Editing a minibinder against a DUF5615 protein

The target is a DUF5615 domain-containing protein from Sphingobacteriaceae.

Target sequence: MAIIASYEIRIITDENISWRLKKLLPSWDILPVNEIAPHERLSDIRIWQFAKANGYSILTFDEDFRELQNLYSFPPKIIWLRTGNVNTKAISDLLSRSRNSIVQFIQDYSLGVFELYL

Starting binder: NEYYRFKIRSLKSNIAFAKKLLRKLIRKYKKSKSKKEKAKLKEQIAMVIANIKRFKIYLAQAKENLRLSQ

Predicted structure:
């Protein structure tokens, strides 16, 4: 019997988030979008479909995924960075501070968007 | 109850976003001359309306949960 619970938080990061985030948060299942299709720029709808099919939430600066969620519902859920332009370490620190709330959010059937601020 | 405060804020934001999206879709529907595009927009409008109704129910539940946690 395989246990998936070793990763409580599984997220896809879009092209605007450094792949280095994966190294800063080793206990998280972080999948940079370029690892899904390394020779192709995936459209937002393709990222959406992959996240839904594979049980990932989407970490993004872009509000365009909220429109997709309104049209197609969650899953997938969205973790929306409302931080402005910040470096990868700041993103990692913010996510770490918010870990317990993110875990609650992922398990909450009634909420599809988690907004993060500095 | 810190999570419920966050959840209430997020649901209010979701409702506001959905209402903006609904207005945008209705404007596109009224301007469209394409029968195929109008049918797609009508379907999208119905889905957004259903989402707003659902979010309002969840918001009421979250407010009650916060009240009971205090």
């Amino acid at each position: 019997m395989a246990i998936i619970a070793s990763y409580e938080i599984r997220i896809i990061t879009d092209e605007n988030i450094s792949w280095r985030l994966k190294k800063l948060l080793p206990s998280w299942d972080i999948l940079p979008v370029n690892e899904i299709a390394p020779h192709e720029r995936l459209s937002d709808i393709r990222i959406w479909q992959f996240a839904k099919a594979n049980g990932y939430s989407i970490l993004t600066f872009d509000e365009d995924f909220r429109e997709l969620q309104n049209l197609y519902s969650f899953p997938p859920k969205i973790i929306w960075l409302r931080t402005g332009n910040v470096n990868t370490k700041a993103i990692s620190d913010l996510l770490s501070r918010s870990r317990n709330s993110i875990v609650q959010f992922i398990q909450d059937y009634s909420l599809g968007v988690f907004e993060l601020y500095l | 109850n810190e999570y419920y405060r966050f959840k209430i804020r997020s649901l209010k934001s979701n409702i506001a976003f959905a209402k903006k999206l609904l207005r945008k879709l209705i404007r596109k529907y009224k301007k469209s001359k394409s029968k195929k595009e109008k049918a797609k927009l009508k379907e999208q409008i119905a889905m957004v309306i259903a989402n707003i109704k659902r979010f309002k129910i969840y918001l009421a539940q979250a407010k009650e949960n916060l009240r009971l946690s205090q």

All structures here are computed, and every effect on binding is a prediction that no experiment has checked.

What does Y3H+V48M do to the starting binder, our first template? Binder Y3 rests against target Q104, F105 and D108 and hydrogen-bonds to D108, while V48 grazes target N70 and L71. The modelled interaction gets much weaker, and both edits are dropped. The variant cannot be placed reliably on the target, so contacts offer no explanation.

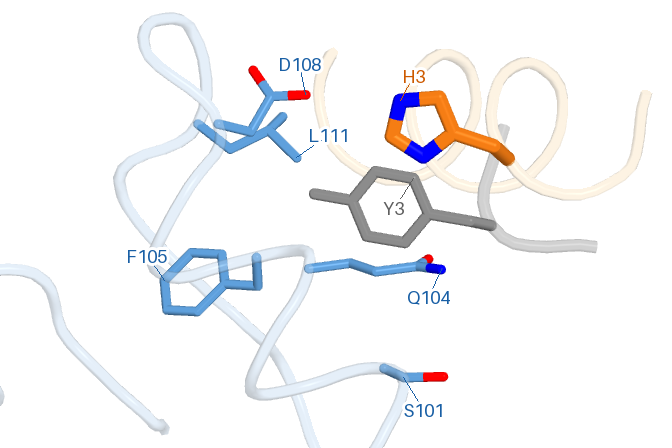
Y3H near target Q104, F105 and D108, with the old side chain gray, the new one orange and target residues blue. In every panel, a dashed line is a polar contact in that particular model; a bond that most other predictions lack is treated as absent in the text.

How does K7Q+N51L fare? Binder K7 forms a salt bridge with target D108, hydrogen-bonds to S110 and touches L111; binder N51 hydrogen-bonds to the target's N70 backbone. The modelled interaction gets weaker, so the template stays. Q7 still hydrogen-bonds to D108, but L51 only leans on N70. Losing polar contacts may be the cost.

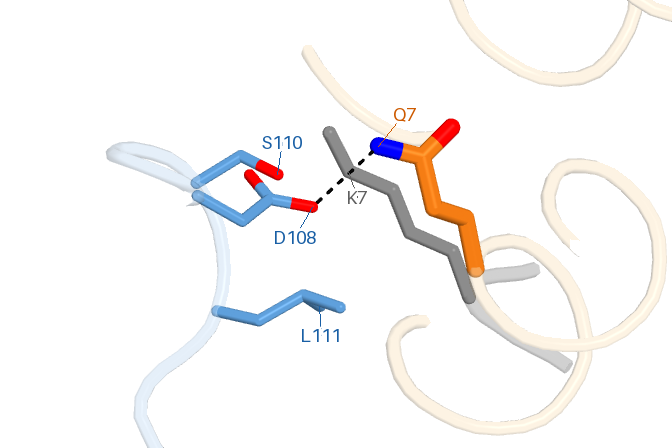
K7Q beside target D108, S110 and L111.

What if the same residues, facing target D108 and N70, become K7Q+N51Q? The modelled interaction is about unchanged, and the variant is not kept. Q51 hydrogen-bonds to the target backbone at Q69 and N70 and touches S73. Only position 51 differs from the previous variant, which suggests that this site prefers a hydrogen-bonding side chain.

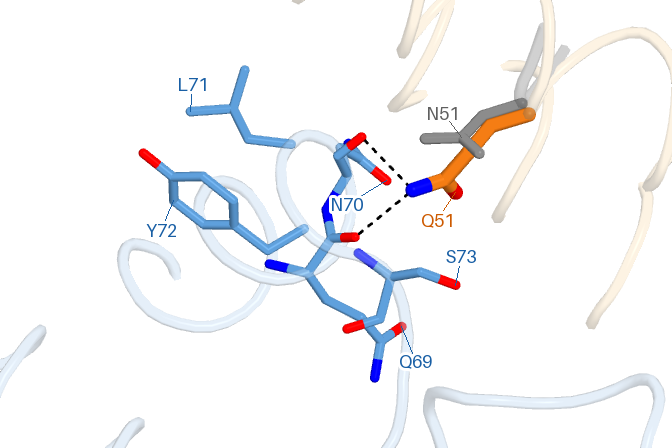
N51Q beside target Q69, N70 and S73.

What comes of M47K, where the methionine only brushes target L71? The modelled interaction gets stronger, and this variant becomes the template. K47 lies against L71 and hydrogen-bonds to its backbone. Lysine probably suits the spot because its carbon chain can cover a leucine while its amine reaches a backbone oxygen.

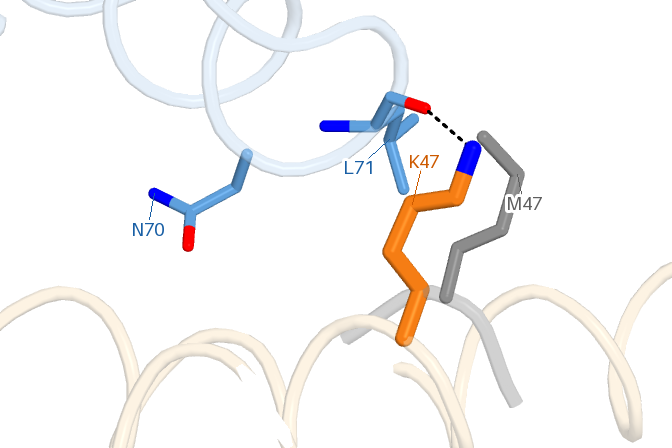
M47K beside target N70 and L71.

And Y3Q+F17H? Binder Y3 now touches target S101 and F114 as well as its earlier partners, and F17 lies across target E63, R66 and E67. This pair makes the modelled interaction much weaker and is discarded. Q3 has no lasting contact, although H17 hydrogen-bonds to target R66 and touches W80. Both sites may need a larger, less polar ring, but the edits are not separated.

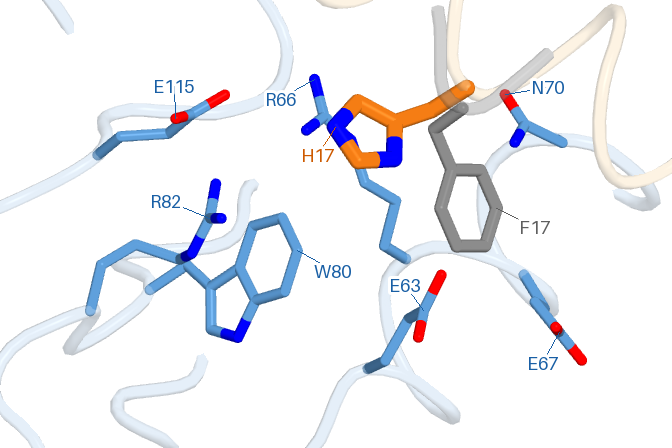
F17H among target E63, R66, E67 and W80.

What happens with Y3H+N51A, which replaces the binder's hydrogen-bond donors to target D108 and N70 at those positions? The modelled interaction gets much weaker, leaving the template as it is. H3 hardly reaches target Q104 and D108, and A51 hardly reaches N70. Both side chains seem too short to do their predecessors' work, and alanine has no polar group.

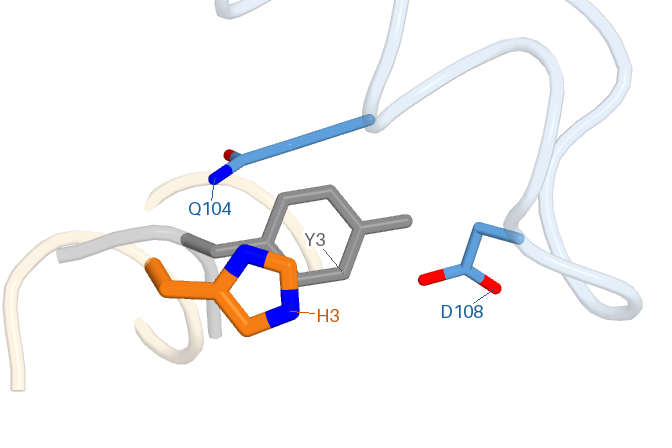
Y3H near target Q104 and D108, with the old binder overlaid on the new pose.

How about N14Y, at an asparagine that hydrogen-bonds to target R66 and touches V113? The result is a weaker modelled interaction, and N14 stays. Y14 settles against target N70 without the bond to R66, and binder Y3 loses some of its packing. A bulky ring apparently serves less well here than a short polar partner for the arginine.

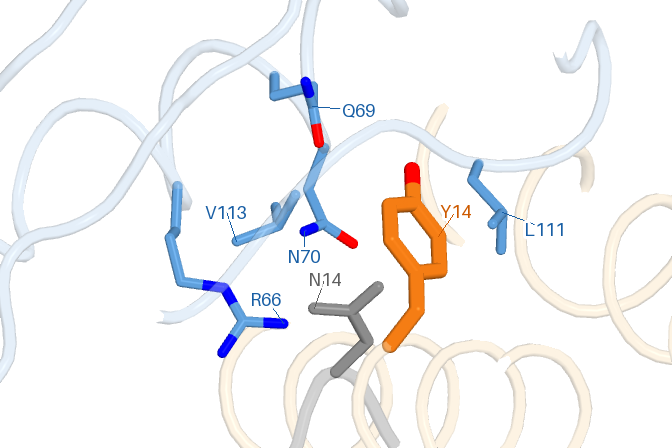
N14Y among target R66, N70 and V113.

What follows from F17Q+K24R? Binder F17 covers target E63, R66 and E67, and K24 forms a salt bridge with that same E67. The modelled interaction gets much weaker, so neither edit is kept. R24 preserves the bridge, whereas Q17 touches only R66. The missing ring is the likelier cause, since its flat face can cover the carbon stems of charged side chains.

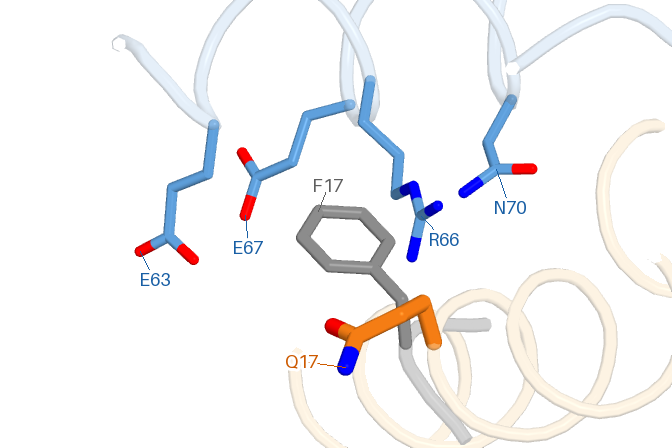
F17Q among target E63, R66 and E67.

Where does R9I+L21R lead? Binder R9 touches target Y117, and L21 sits against target E67 and N70. It leads to a weaker modelled interaction, and the template holds. I9 still meets Y117. R21 stays against N70 and forms a salt bridge with E67, but binder K24 loses its own, so the new charge may merely displace an existing partner.

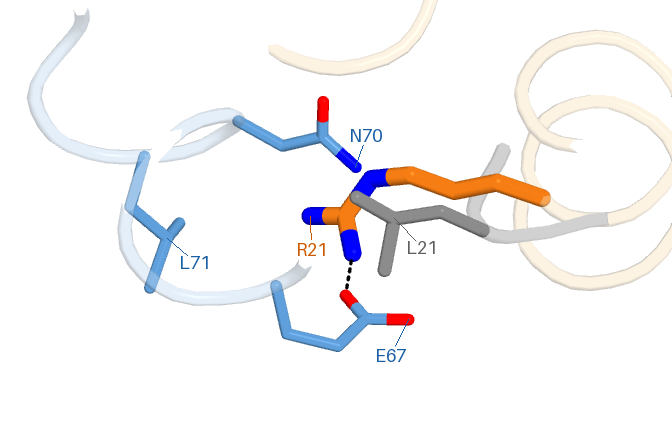
L21R beside target E67, N70 and L71.

What about L21F+N51S, changing the leucine on target E67 and N70 and the asparagine bonded to N70? The modelled interaction gets stronger, and both edits join M47K in the template. F21 keeps the leucine's contacts and adds target L71, while S51 retains the bond to the N70 backbone. Binder Y58 and Q61 also reach target Y109, though Y3 loses some packing. A broader ring and a compact donor plausibly fit well together, but neither can be credited alone.

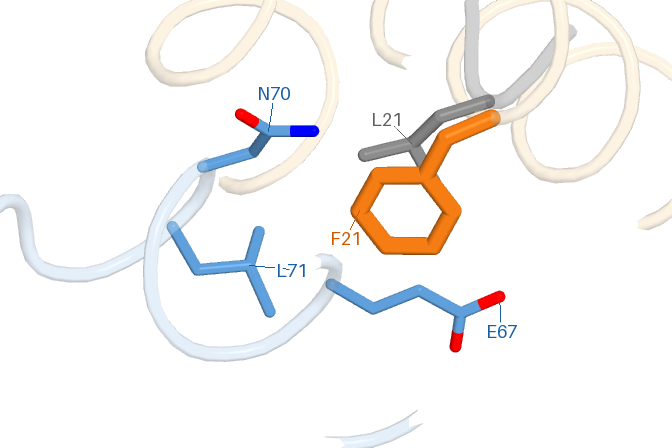
L21F beside target E67, N70 and L71.

What is the effect of V48L+Y58A? Binder V48 skims target N70 and L71, while Y58 rests on target Y109 and S110. The modelled interaction becomes much weaker, and the pair is set aside. L48 now presses on N70, but A58 makes no stable contact, and binder Q61 loses its bond to Y109. Uncovering that target loop probably hurts, although binder K47 also loses its contact with L71.

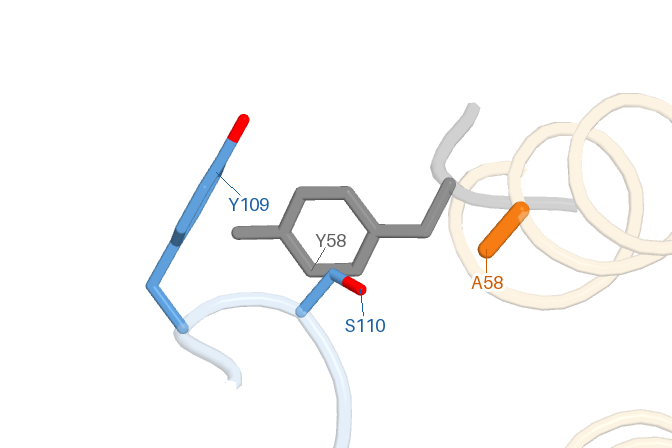
Y58A beside target Y109 and S110.

Does Y3F+F21Y change anything? In this template, Y3 touches target Q104 and hydrogen-bonds to D108, and F21 spans target E67, N70 and L71. The modelled interaction stays about level, and the template is retained. F3 lies against Q104 and D108, and Y21 keeps the same partners. At both positions the six-membered ring seems to matter more than a hydroxyl.

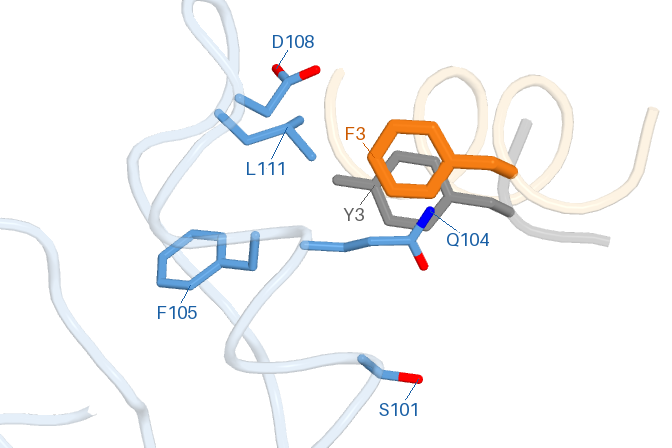
Y3F near target Q104, F105 and D108.

What if K47M+S51N restores the starting residues, where the lysine lies on target L71 and the serine bonds to the N70 backbone? The modelled interaction gets weaker, so K47 and S51 remain. M47 and N51 make only glancing contact around target N70. Since F21 is still present, its ring apparently does not account for the whole gain so far.

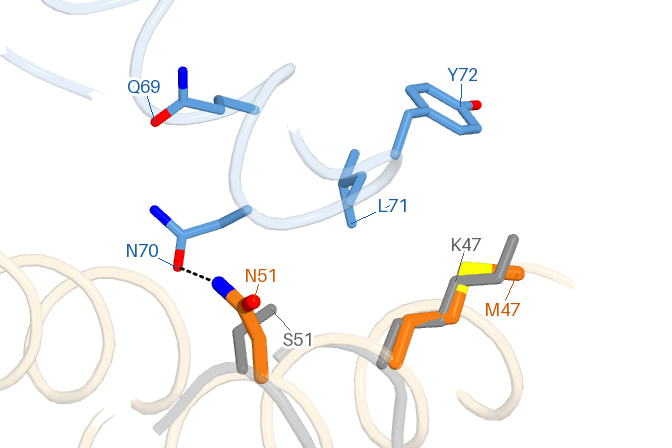
K47M+S51N beside target Q69, N70, L71 and Y72.

How does the template respond to K7Q+N14D? Binder K7 pairs with target D108 and contacts S110 and L111, while N14 hydrogen-bonds to target R66. The modelled interaction gets stronger, and both edits are carried forward. Q7 hydrogen-bonds to D108, D14 forms a salt bridge with R66, and binder F6 and S10 gain contact with target L111. The new charge pair is the likelier contributor, as earlier variants with K7Q bring no gain, but N14D is not tested alone.

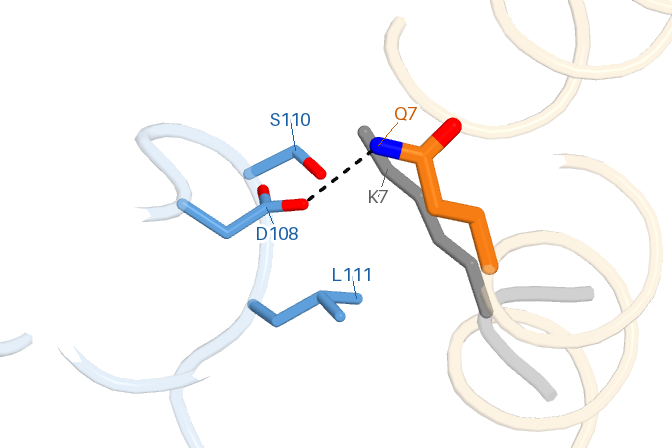
K7Q beside target D108, S110 and L111.

What does F17Y do to the ring now lying on target E63, R66, E67 and W80? The modelled interaction is much the same, and F17 stays. Y17 adds a hydrogen bond to target R82 but gives up E67. The gain and loss may cancel.

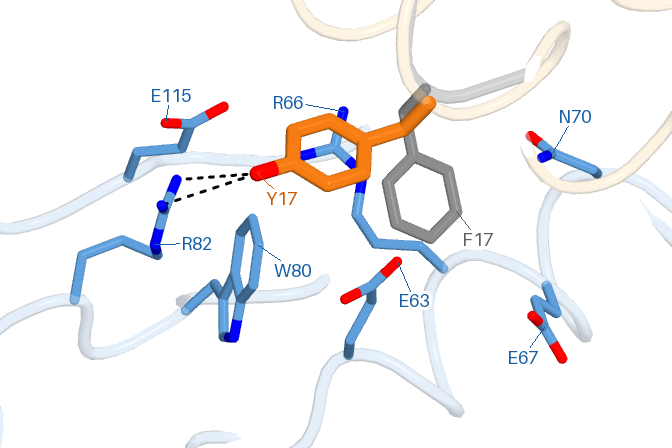
F17Y among target E63, R66, W80 and R82.

And F17Y+Y58F, which edits that ring along with the tyrosine on target Y109 and S110? The modelled interaction again holds about steady, and neither edit is adopted. Y17 bonds to target R82 as before, while F58 keeps S110 but loses Y109. The hydroxyl at binder position 58 looks dispensable when the ring remains.

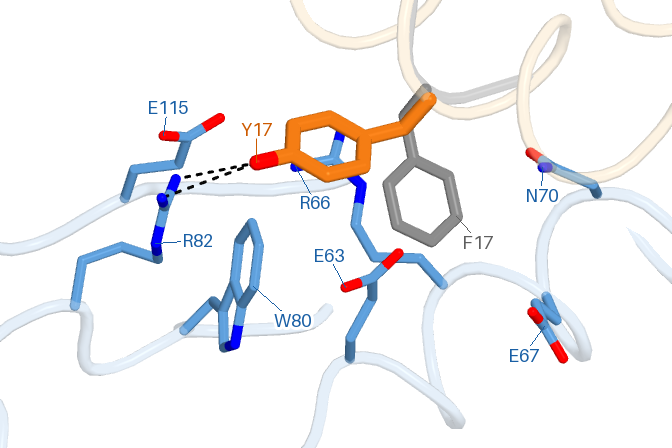
F17Y among target R66, E67, W80 and R82.

The best design overall carries K7Q+N14D+L21F+M47K+N51S. Its modelled interaction is much stronger than the starting binder's, and its interface is predicted with confidence.

Final binder: NEYYRFQIRSLKSDIAFAKKFLRKLIRKYKKSKSKKEKAKLKEQIAKVIASIKRFKIYLAQAKENLRLSQ

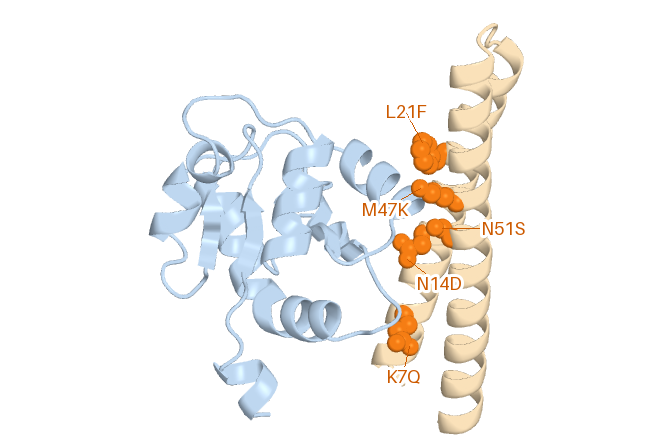
The final complex, with the target pale blue, the binder pale orange and side chains that differ from the start as orange spheres.

What does this target want from a binder? On the binder's first helix, the predictions favor phenylalanine or tyrosine at position 3, by target Q104 and D108; at 17, over target E63, R66 and W80; and at 21, across target E67, N70 and L71. Around these rings, the favored design pairs binder D14 with target R66, binder K24 with target E67, and binder Q7 with target D108.

On the second helix, they favor lysine at 47 against target L71, a hydrogen-bond donor such as serine at 51 for the target's N70 backbone, and an aromatic ring at 58 by target S110. They disfavor tyrosine at 14 and, on the evidence of paired edits, histidine or glutamine at 3 or 17, leucine or alanine at 51, alanine at 58, and an arginine at 21 that competes with binder K24.